The starting design is an antibody Fv modelled against an AP2 domain-containing protein from Xanthomonas. Its heavy chain (HC) lies along a target helix, and its light chain (LC) meets the loops beyond the helix's end.

Target sequence: MSDHNISKLESACVVVVRRGGVTRTKQFSYARFGGQRAALREARAWRDSMLDALPPAKRWSGPRPRPLANKRSNQPVGVSEFVGGDGRLRYSVNWVDAEGVSRVKTFSAGDAKSASPEIVRKAERTARRFRRAYEQARKAGTEFDPTQFNDWR

Starting design: VH: EVQLVQSGAEVKKPGESLKISCKGSGYTSDIYLLGWVRQMPGKGLEWMGMITPKFNVIRYSPSFQGQVTISADKSITTAYLQWSSLKASDTAMYYCARMPTRMRKGKGGPWGQGTLVTVSS VL: DIVMTQTPLSSPVTLGQPASISCRSSQSLDYYDGNSYLSWLQQRPGQPPRLLIYKASTRASGVPDRFSGSGAGTDFTLKISRVEAEDVGVYYCMQDYDGPYTFGGGTKVEIK

The predicted pose of the binder on its target:
């Protein structure tokens, strides 16, 4: 069973469902529910009930992103490599969510001056995998789940 | 193994209130989508609305929005359909049913036996 | 709302002969999990509706194999291979793709 729409935090899991202009969210405390397994089981039940009660996900087939004119990397379309104002090296991926909203997913490799080569390669590979999975879902007309990449490090 | 048992037939006058019930048995921790359906005499089926009783998520068909109230008792698996002021045009058979679901993979059924509501002067 | 159009309105059938009921939806009922979310119900005279077929083609428990469902997208068919006396009643398609769910207008099957 997938943990789609569920974020696991230190002391709770959080469900966020967005459908038909409606956002439903709920937190499931591990302490309150008697542990992580019990909390997660309840979170999945709540998520599935919301998804059954709310409109289906929208499909999106808008134009493909074009490379930005200021890109100097050999990254595929929709993936950017840059250093932010905070000095951190990032790989960012453009995608469109189930509501048709443009989103950016970012994989930070840490301080650009001192980041380990292993983390940099892993961040880059993960961003590329994110983009490929997104493109595959769009081609297939299926809903893309960005949370499957949350635990990349 | 799940059964839905509805409250008995009602004879009412226009303007009176009414609350009918649908009680599930033989279940249990199944979280499901429960629907209310109207069938006017000699007519087809009309979806009125649905509820997830455990989480109290309610959706109404547009033609029934504001006309009825759907609710559930969280401590037992009983759902309710109620009117604040009945009209003669509310004369119909009312069914509750466990509805099919995509995510919970419920096939749907059973249906309740029906509650006949007659509203006349 | 998803509009469900059901034909014919009435299907008088000789005992032992086949019957075929058509249902068309105003939009695709195909979901990206590979299923089509359409159900067929039977309502015998004086009885509540009963589930026959779900997910377009899957028979519910206890439903005879003379009932079969087919179709995808917007076009669906219920077939009764050999009509029996107990099959008299009204048959409804219902989309269970998006709430509020909606029903076809019904098809009365009767013995002629």

Numbering is sequential along each chain, and residues without an HC or LC label belong to the target. In CDR-H2, HC K54 forms a salt bridge with E42, and HC F55 rests on the helix. CDR-H3 gathers around D52, while the light chain reaches P56 and T142. All structures and binding effects described here come from calculation, not experiment.

The first candidate is HC V57->I, at a CDR-H2 position that touches M50. It comes out far ahead in the prediction and becomes the baseline. Isoleucine keeps M50 and also reaches S49, against which HC R104 now packs too. The extra carbon probably fills space beside the helix while preserving valine's branched shape.

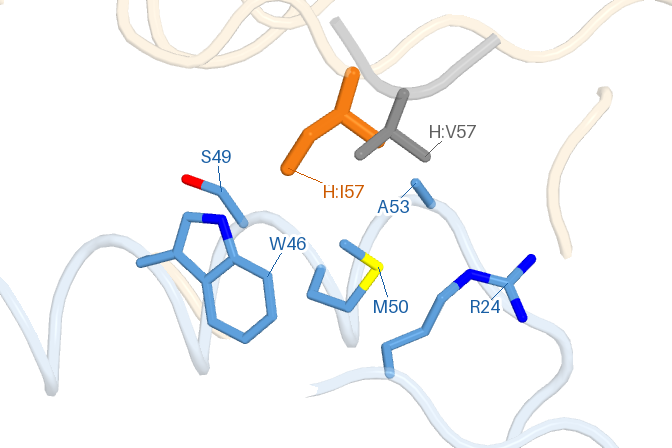
HC V57->I beside S49 and M50, with the old side chain gray, the new one orange and target residues blue. These views use one predicted model apiece and draw its polar contacts as dashes; the text follows the consensus of the predictions, so the two can differ.

In HC R104->I + LC D33->N, the CDR-H3 arginine lies against A45, D48 and S49, hydrogen-bonding to S49 and, through its backbone, to D52. The aspartate has no steady target contact. The calculation favors the pair, and both substitutions are carried forward. Isoleucine gives up A45 and the S49 hydrogen bond but keeps the other contacts, while the asparagine finds no lasting partner. Elsewhere, HC I31 gains A45, HC M50 gains A53 and HC R102 bonds to the L54 backbone, though HC R59 leaves P55. A compact side chain may seat the loop better, but neither substitution is tested alone.

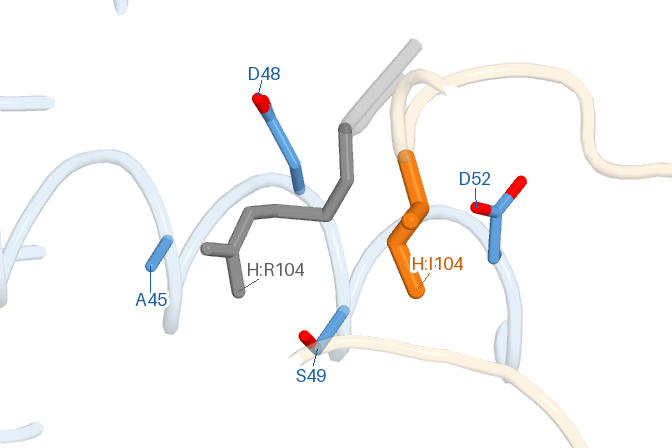
HC R104->I near A45, D48, S49 and D52.

HC F55->R + LC Y32->F alters a ring that covers A45, W46 and S49, and another that touches A57. This candidate is much less likely to bind, by the model, and is set aside. No reliable bound arrangement emerges, so new contacts cannot be assigned. Placing a charge on a largely nonpolar patch is one plausible cause.

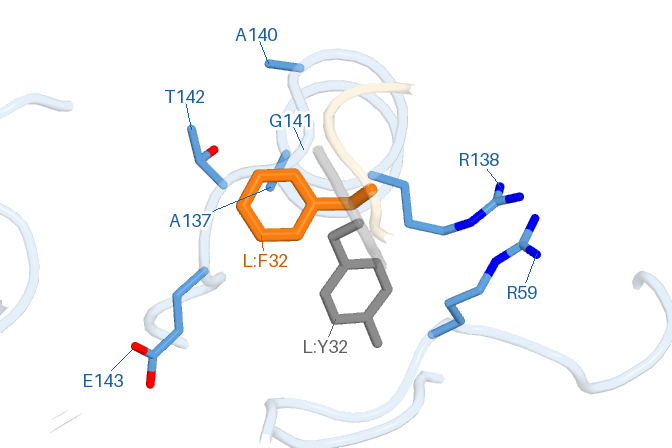
LC Y32->F, laid onto the baseline's pose, near R59, G141, T142 and E143.

The next candidate is HC R102->S + LC Y97->A. The arginine hydrogen-bonds to the backbone of L51 and L54, bonds to D52 through its own backbone, and leans on D52 and P56. The CDR-L3 tyrosine also meets P56. The pair falls far behind in the prediction, and the model cannot place the Fv with confidence. Both replacements are probably too short to hold the end of the helix and the proline beyond it.

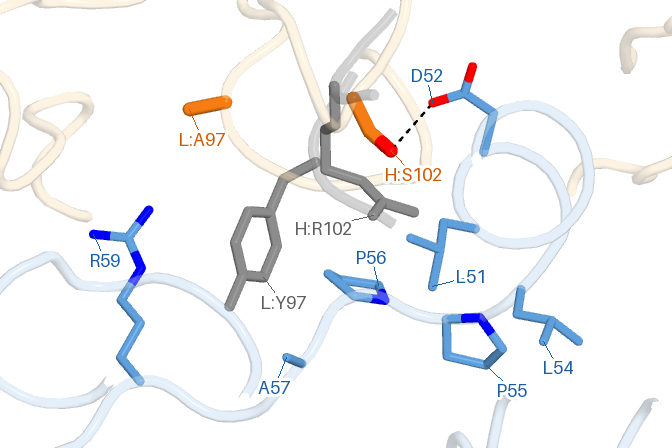
HC R102->S + LC Y97->A around L51, D52, L54 and P56.

HC R102->I + LC Y31->F changes the same arginine along with a CDR-L1 tyrosine that rests on P56. It is expected to reduce affinity sharply. Isoleucine retains only the backbone bond to D52, phenylalanine makes no steady contact, and LC D98 loses P55. Backbone carbonyls at the end of a helix are available to hydrogen-bond donors, which an isoleucine side chain lacks. That loss probably matters, although the tyrosine substitution may contribute.

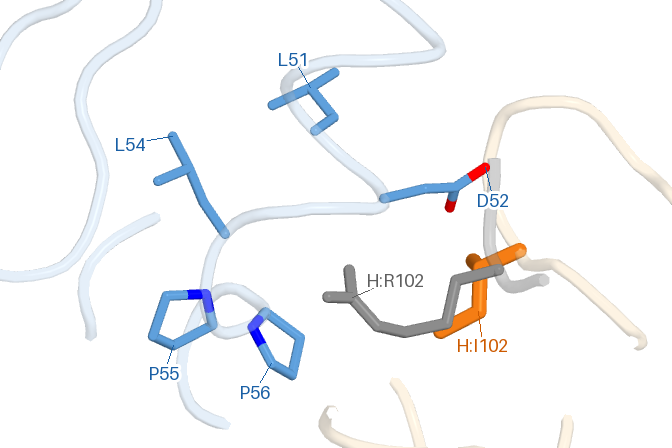
HC R102->I beside L51, D52, L54 and P56.

HC T101->L replaces a CDR-H3 threonine that sits against D52. The calculation strongly disfavors it. Leucine still touches D52, and HC R59 regains P55, but HC I31 loses A45 and HC T52 loses S49. A larger, wholly nonpolar side chain may suit the aspartate poorly and nudge neighboring loops away from the helix.

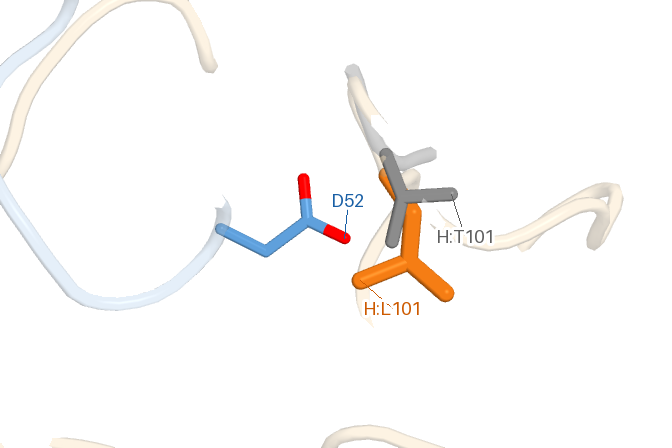
HC T101->L next to D52.

LC Y97->V + LC D98->F changes CDR-L3 neighbors that both touch P56, with the aspartate also meeting P55. The prediction puts this candidate far behind the baseline. Phenylalanine keeps P56, but valine has no stable contact, and the Fv shifts. HC R59 now packs against A53, while LC Y31 leaves P56. HC R102 loses both P56 and its bond to L54, and ends up near the like charge of R19. Reshaping the surface around the proline seems to disturb both chains.

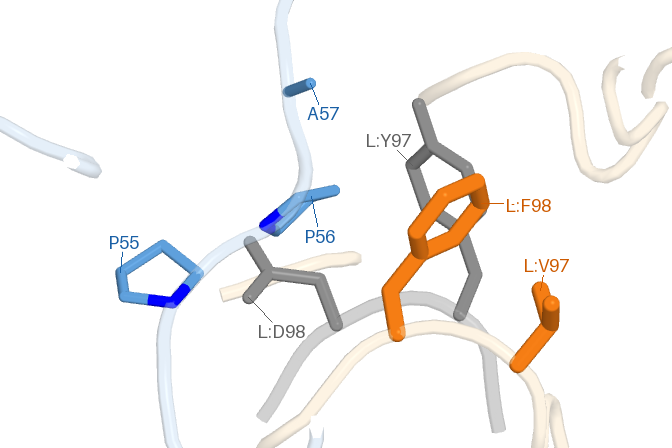
LC Y97->V + LC D98->F beside P55, P56 and A57.

In HC I31->P + LC G99->I, the CDR-H1 isoleucine touches A45, and the CDR-L3 glycine has no steady partner. The model rates this candidate more likely to bind, and it becomes the baseline. Proline keeps A45, and the new isoleucine packs against A53, as does HC R59. Contacts lapse between HC M50 and A53, HC T52 and S49, and LC D98 and P55. The gain could come from covering the alanine's methyl group, from stiffening CDR-H1, or from both.

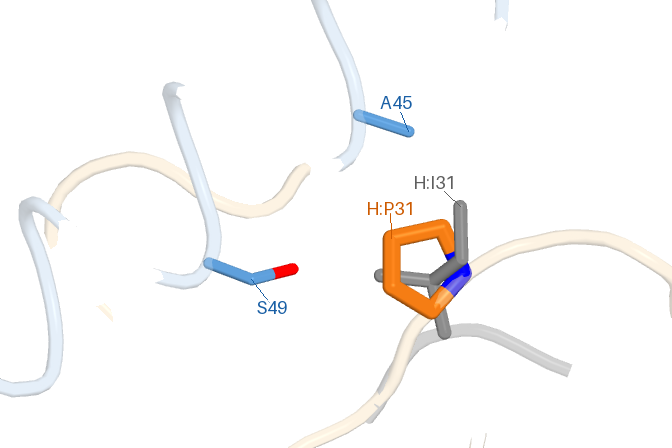
HC I31->P near A45 and S49.

HC P31->M + HC R59->D exchanges that proline on A45 and the CDR-H2 arginine that rests on A53 and hydrogen-bonds to its backbone. A large loss of affinity is expected. Methionine still meets A45, and aspartate touches A53 without the hydrogen bond. HC T101 gains a bond to D52, while LC Y31 loses its packing on A57. Aspartate cannot donate to a backbone carbonyl and adds negative charge near an acidic helix, which may explain part of the loss.

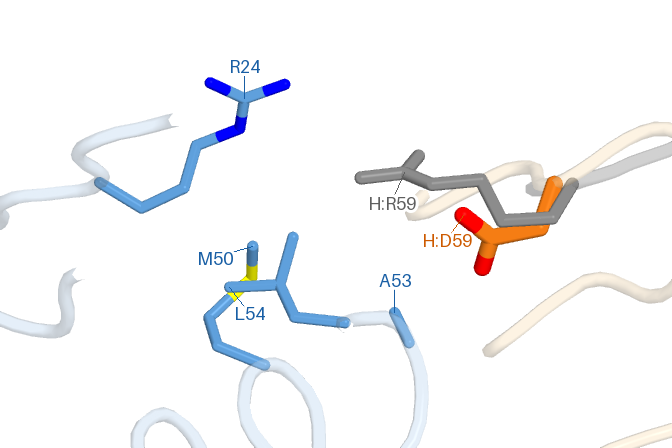
HC R59->D near R24, M50, A53 and L54.

LC Y32->A removes a ring that, in this baseline, lies against A57, T142 and E143 and hydrogen-bonds to E143. The prediction is essentially unchanged, and tyrosine stays. Alanine only grazes A57, K58, G141 and T142. The ring's contacts apparently add little net benefit, perhaps because water serves these loop residues about as well.

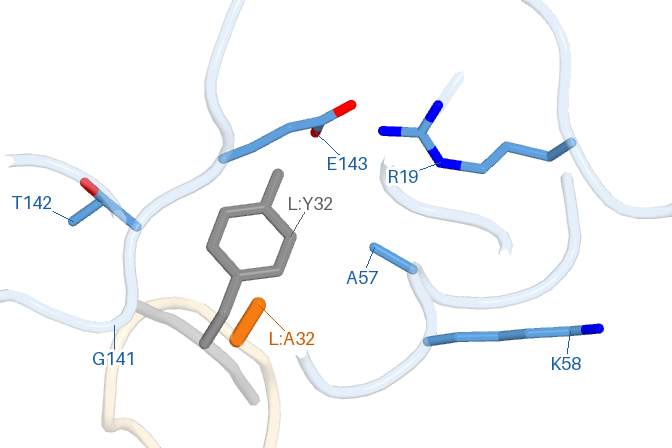
LC Y32->A among A57, K58, G141, T142 and E143.

LC N33->H concerns the adjacent asparagine, which has no persistent contact with the target. The candidate comes out about level in the calculation and is not adopted. Histidine reaches T142, HC T101 bonds to D52, and LC Y32 trades its bond with E143 for one with the K58 backbone. These rearrangements seem to offer no net advantage.

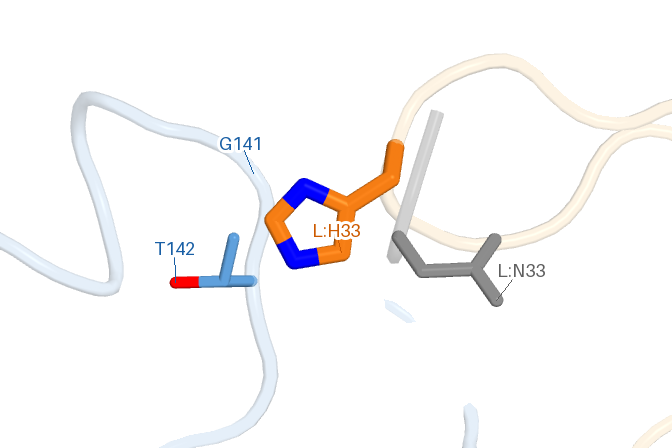
LC N33->H beside G141 and T142.

HC K54->S + HC T101->K replaces the lysine paired with E42 and the threonine against D52. By the model, binding becomes far less likely, and no dependable pose is found. Serine cannot form the salt bridge, and lysine, like leucine earlier, may be too large at HC position 101 even though its charge complements D52. The two effects cannot be separated.

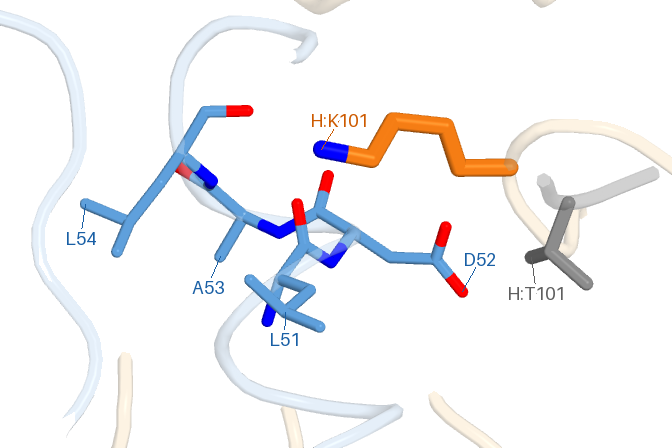
HC T101->K, laid onto the baseline's pose, near L51, D52, A53 and L54.

LC Y32->L + LC Y97->L substitutes the tyrosine on A57, T142 and E143 and the one on P56. The calculation has no clear preference, so the baseline stands. LC L32 meets A57, R59, G141 and E143, and LC L97 maintains the contact with P56. An aromatic ring therefore seems unnecessary at LC position 97, provided the side chain can reach the proline.

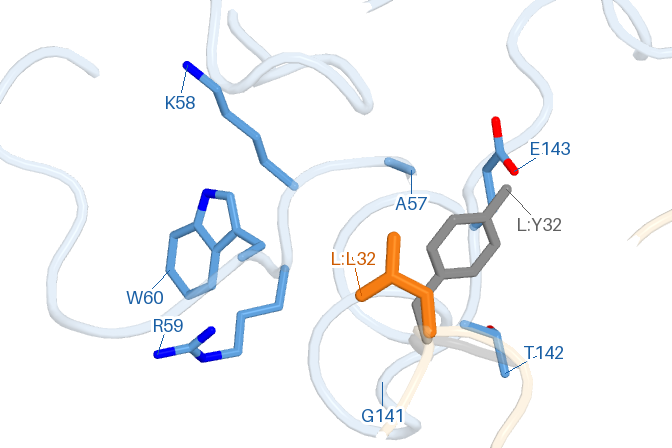
LC Y32->L near A57, R59, G141 and E143.

In HC L33->I + LC D30->Q, the leucine only brushes D52, and the aspartate is similarly marginal against R59. Expected affinity stays about the same, and neither substitution is kept. Isoleucine settles against D52 and HC M50 returns to A53, while glutamine still just skims R59. The contacts do not explain why the added packing brings no gain.

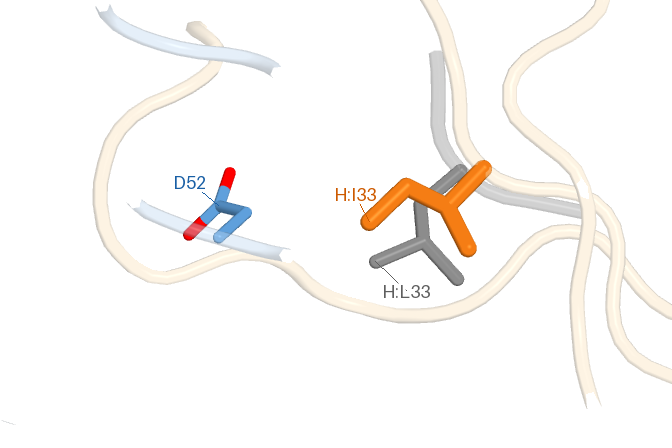
HC L33->I next to D52.

HC F55->N + LC Y32->H changes the phenylalanine over A45, W46 and S49 and the tyrosine bonded to E143. It is heavily disfavored by the calculation. Asparagine loses A45 but touches W46, S49 and M50 and bonds to the W46 backbone. Histidine keeps the tyrosine's packing and bonds to the G141 backbone instead of E143, while HC T101 gains a bond to D52. Since LC position 32 tolerates alanine and leucine, the lost phenylalanine is the likelier cause. A new hydrogen bond, formed at the cost of shedding water, may not repay the loss of a broad nonpolar contact.

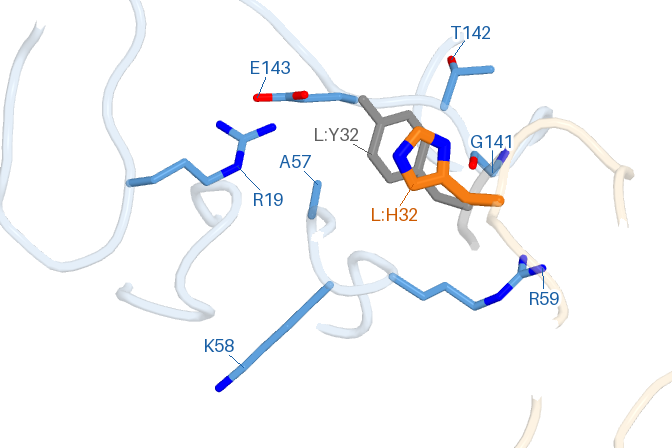
LC Y32->H among A57, G141, T142 and E143.

The best design of the series carries HC I31->P + HC V57->I + HC R104->I + LC D33->N + LC G99->I. It comes out far ahead of the start in the prediction, with a confidently modelled interface.

Its sequence: VH: EVQLVQSGAEVKKPGESLKISCKGSGYTSDPYLLGWVRQMPGKGLEWMGMITPKFNIIRYSPSFQGQVTISADKSITTAYLQWSSLKASDTAMYYCARMPTRMIKGKGGPWGQGTLVTVSS VL: DIVMTQTPLSSPVTLGQPASISCRSSQSLDYYNGNSYLSWLQQRPGQPPRLLIYKASTRASGVPDRFSGSGAGTDFTLKISRVEAEDVGVYYCMQDYDIPYTFGGGTKVEIK

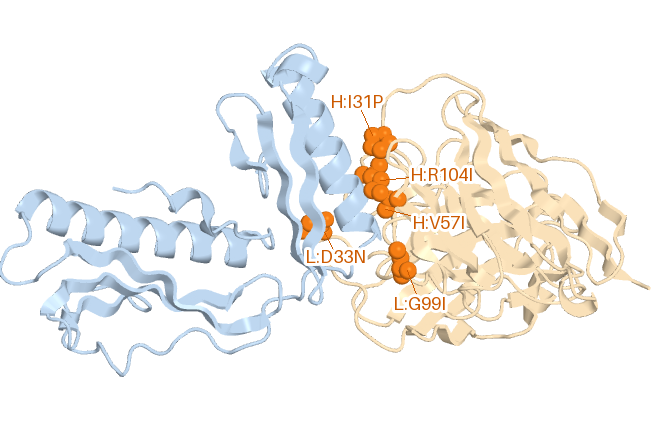
The whole final complex, with the target pale blue, the binder pale orange and side chains that differ from the start as orange spheres.

Against this target, the predictions favor nonpolar cover along the helix and hydrogen-bond donors at its end. The cover comes from an aromatic HC F55 over A45, W46 and S49, and from HC I57 over S49 and M50, the only gain traced to a single substitution. HC P31, HC I104 and LC I99 extend that surface, though each is favored only as part of a pair. HC R59 and HC R102 supply donors to the backbone of L51, A53 and L54, while the backbone of HC residues 102 to 104 holds D52, with a small threonine alongside at HC position 101. HC K54 pairs with E42, and tyrosine or leucine at LC position 97 meets P56, together with LC Y31 and LC D98.

The calculations argue against bulk at HC position 101. On the less direct evidence of paired substitutions, they also argue against polar replacements for HC F55, removal of the interface arginines or HC K54, and loss of packing around P56. Substitutions at LC positions 30, 32 and 33 appear to matter little in themselves, so predicted affinity rests mainly on the helix and the short loop that follows it.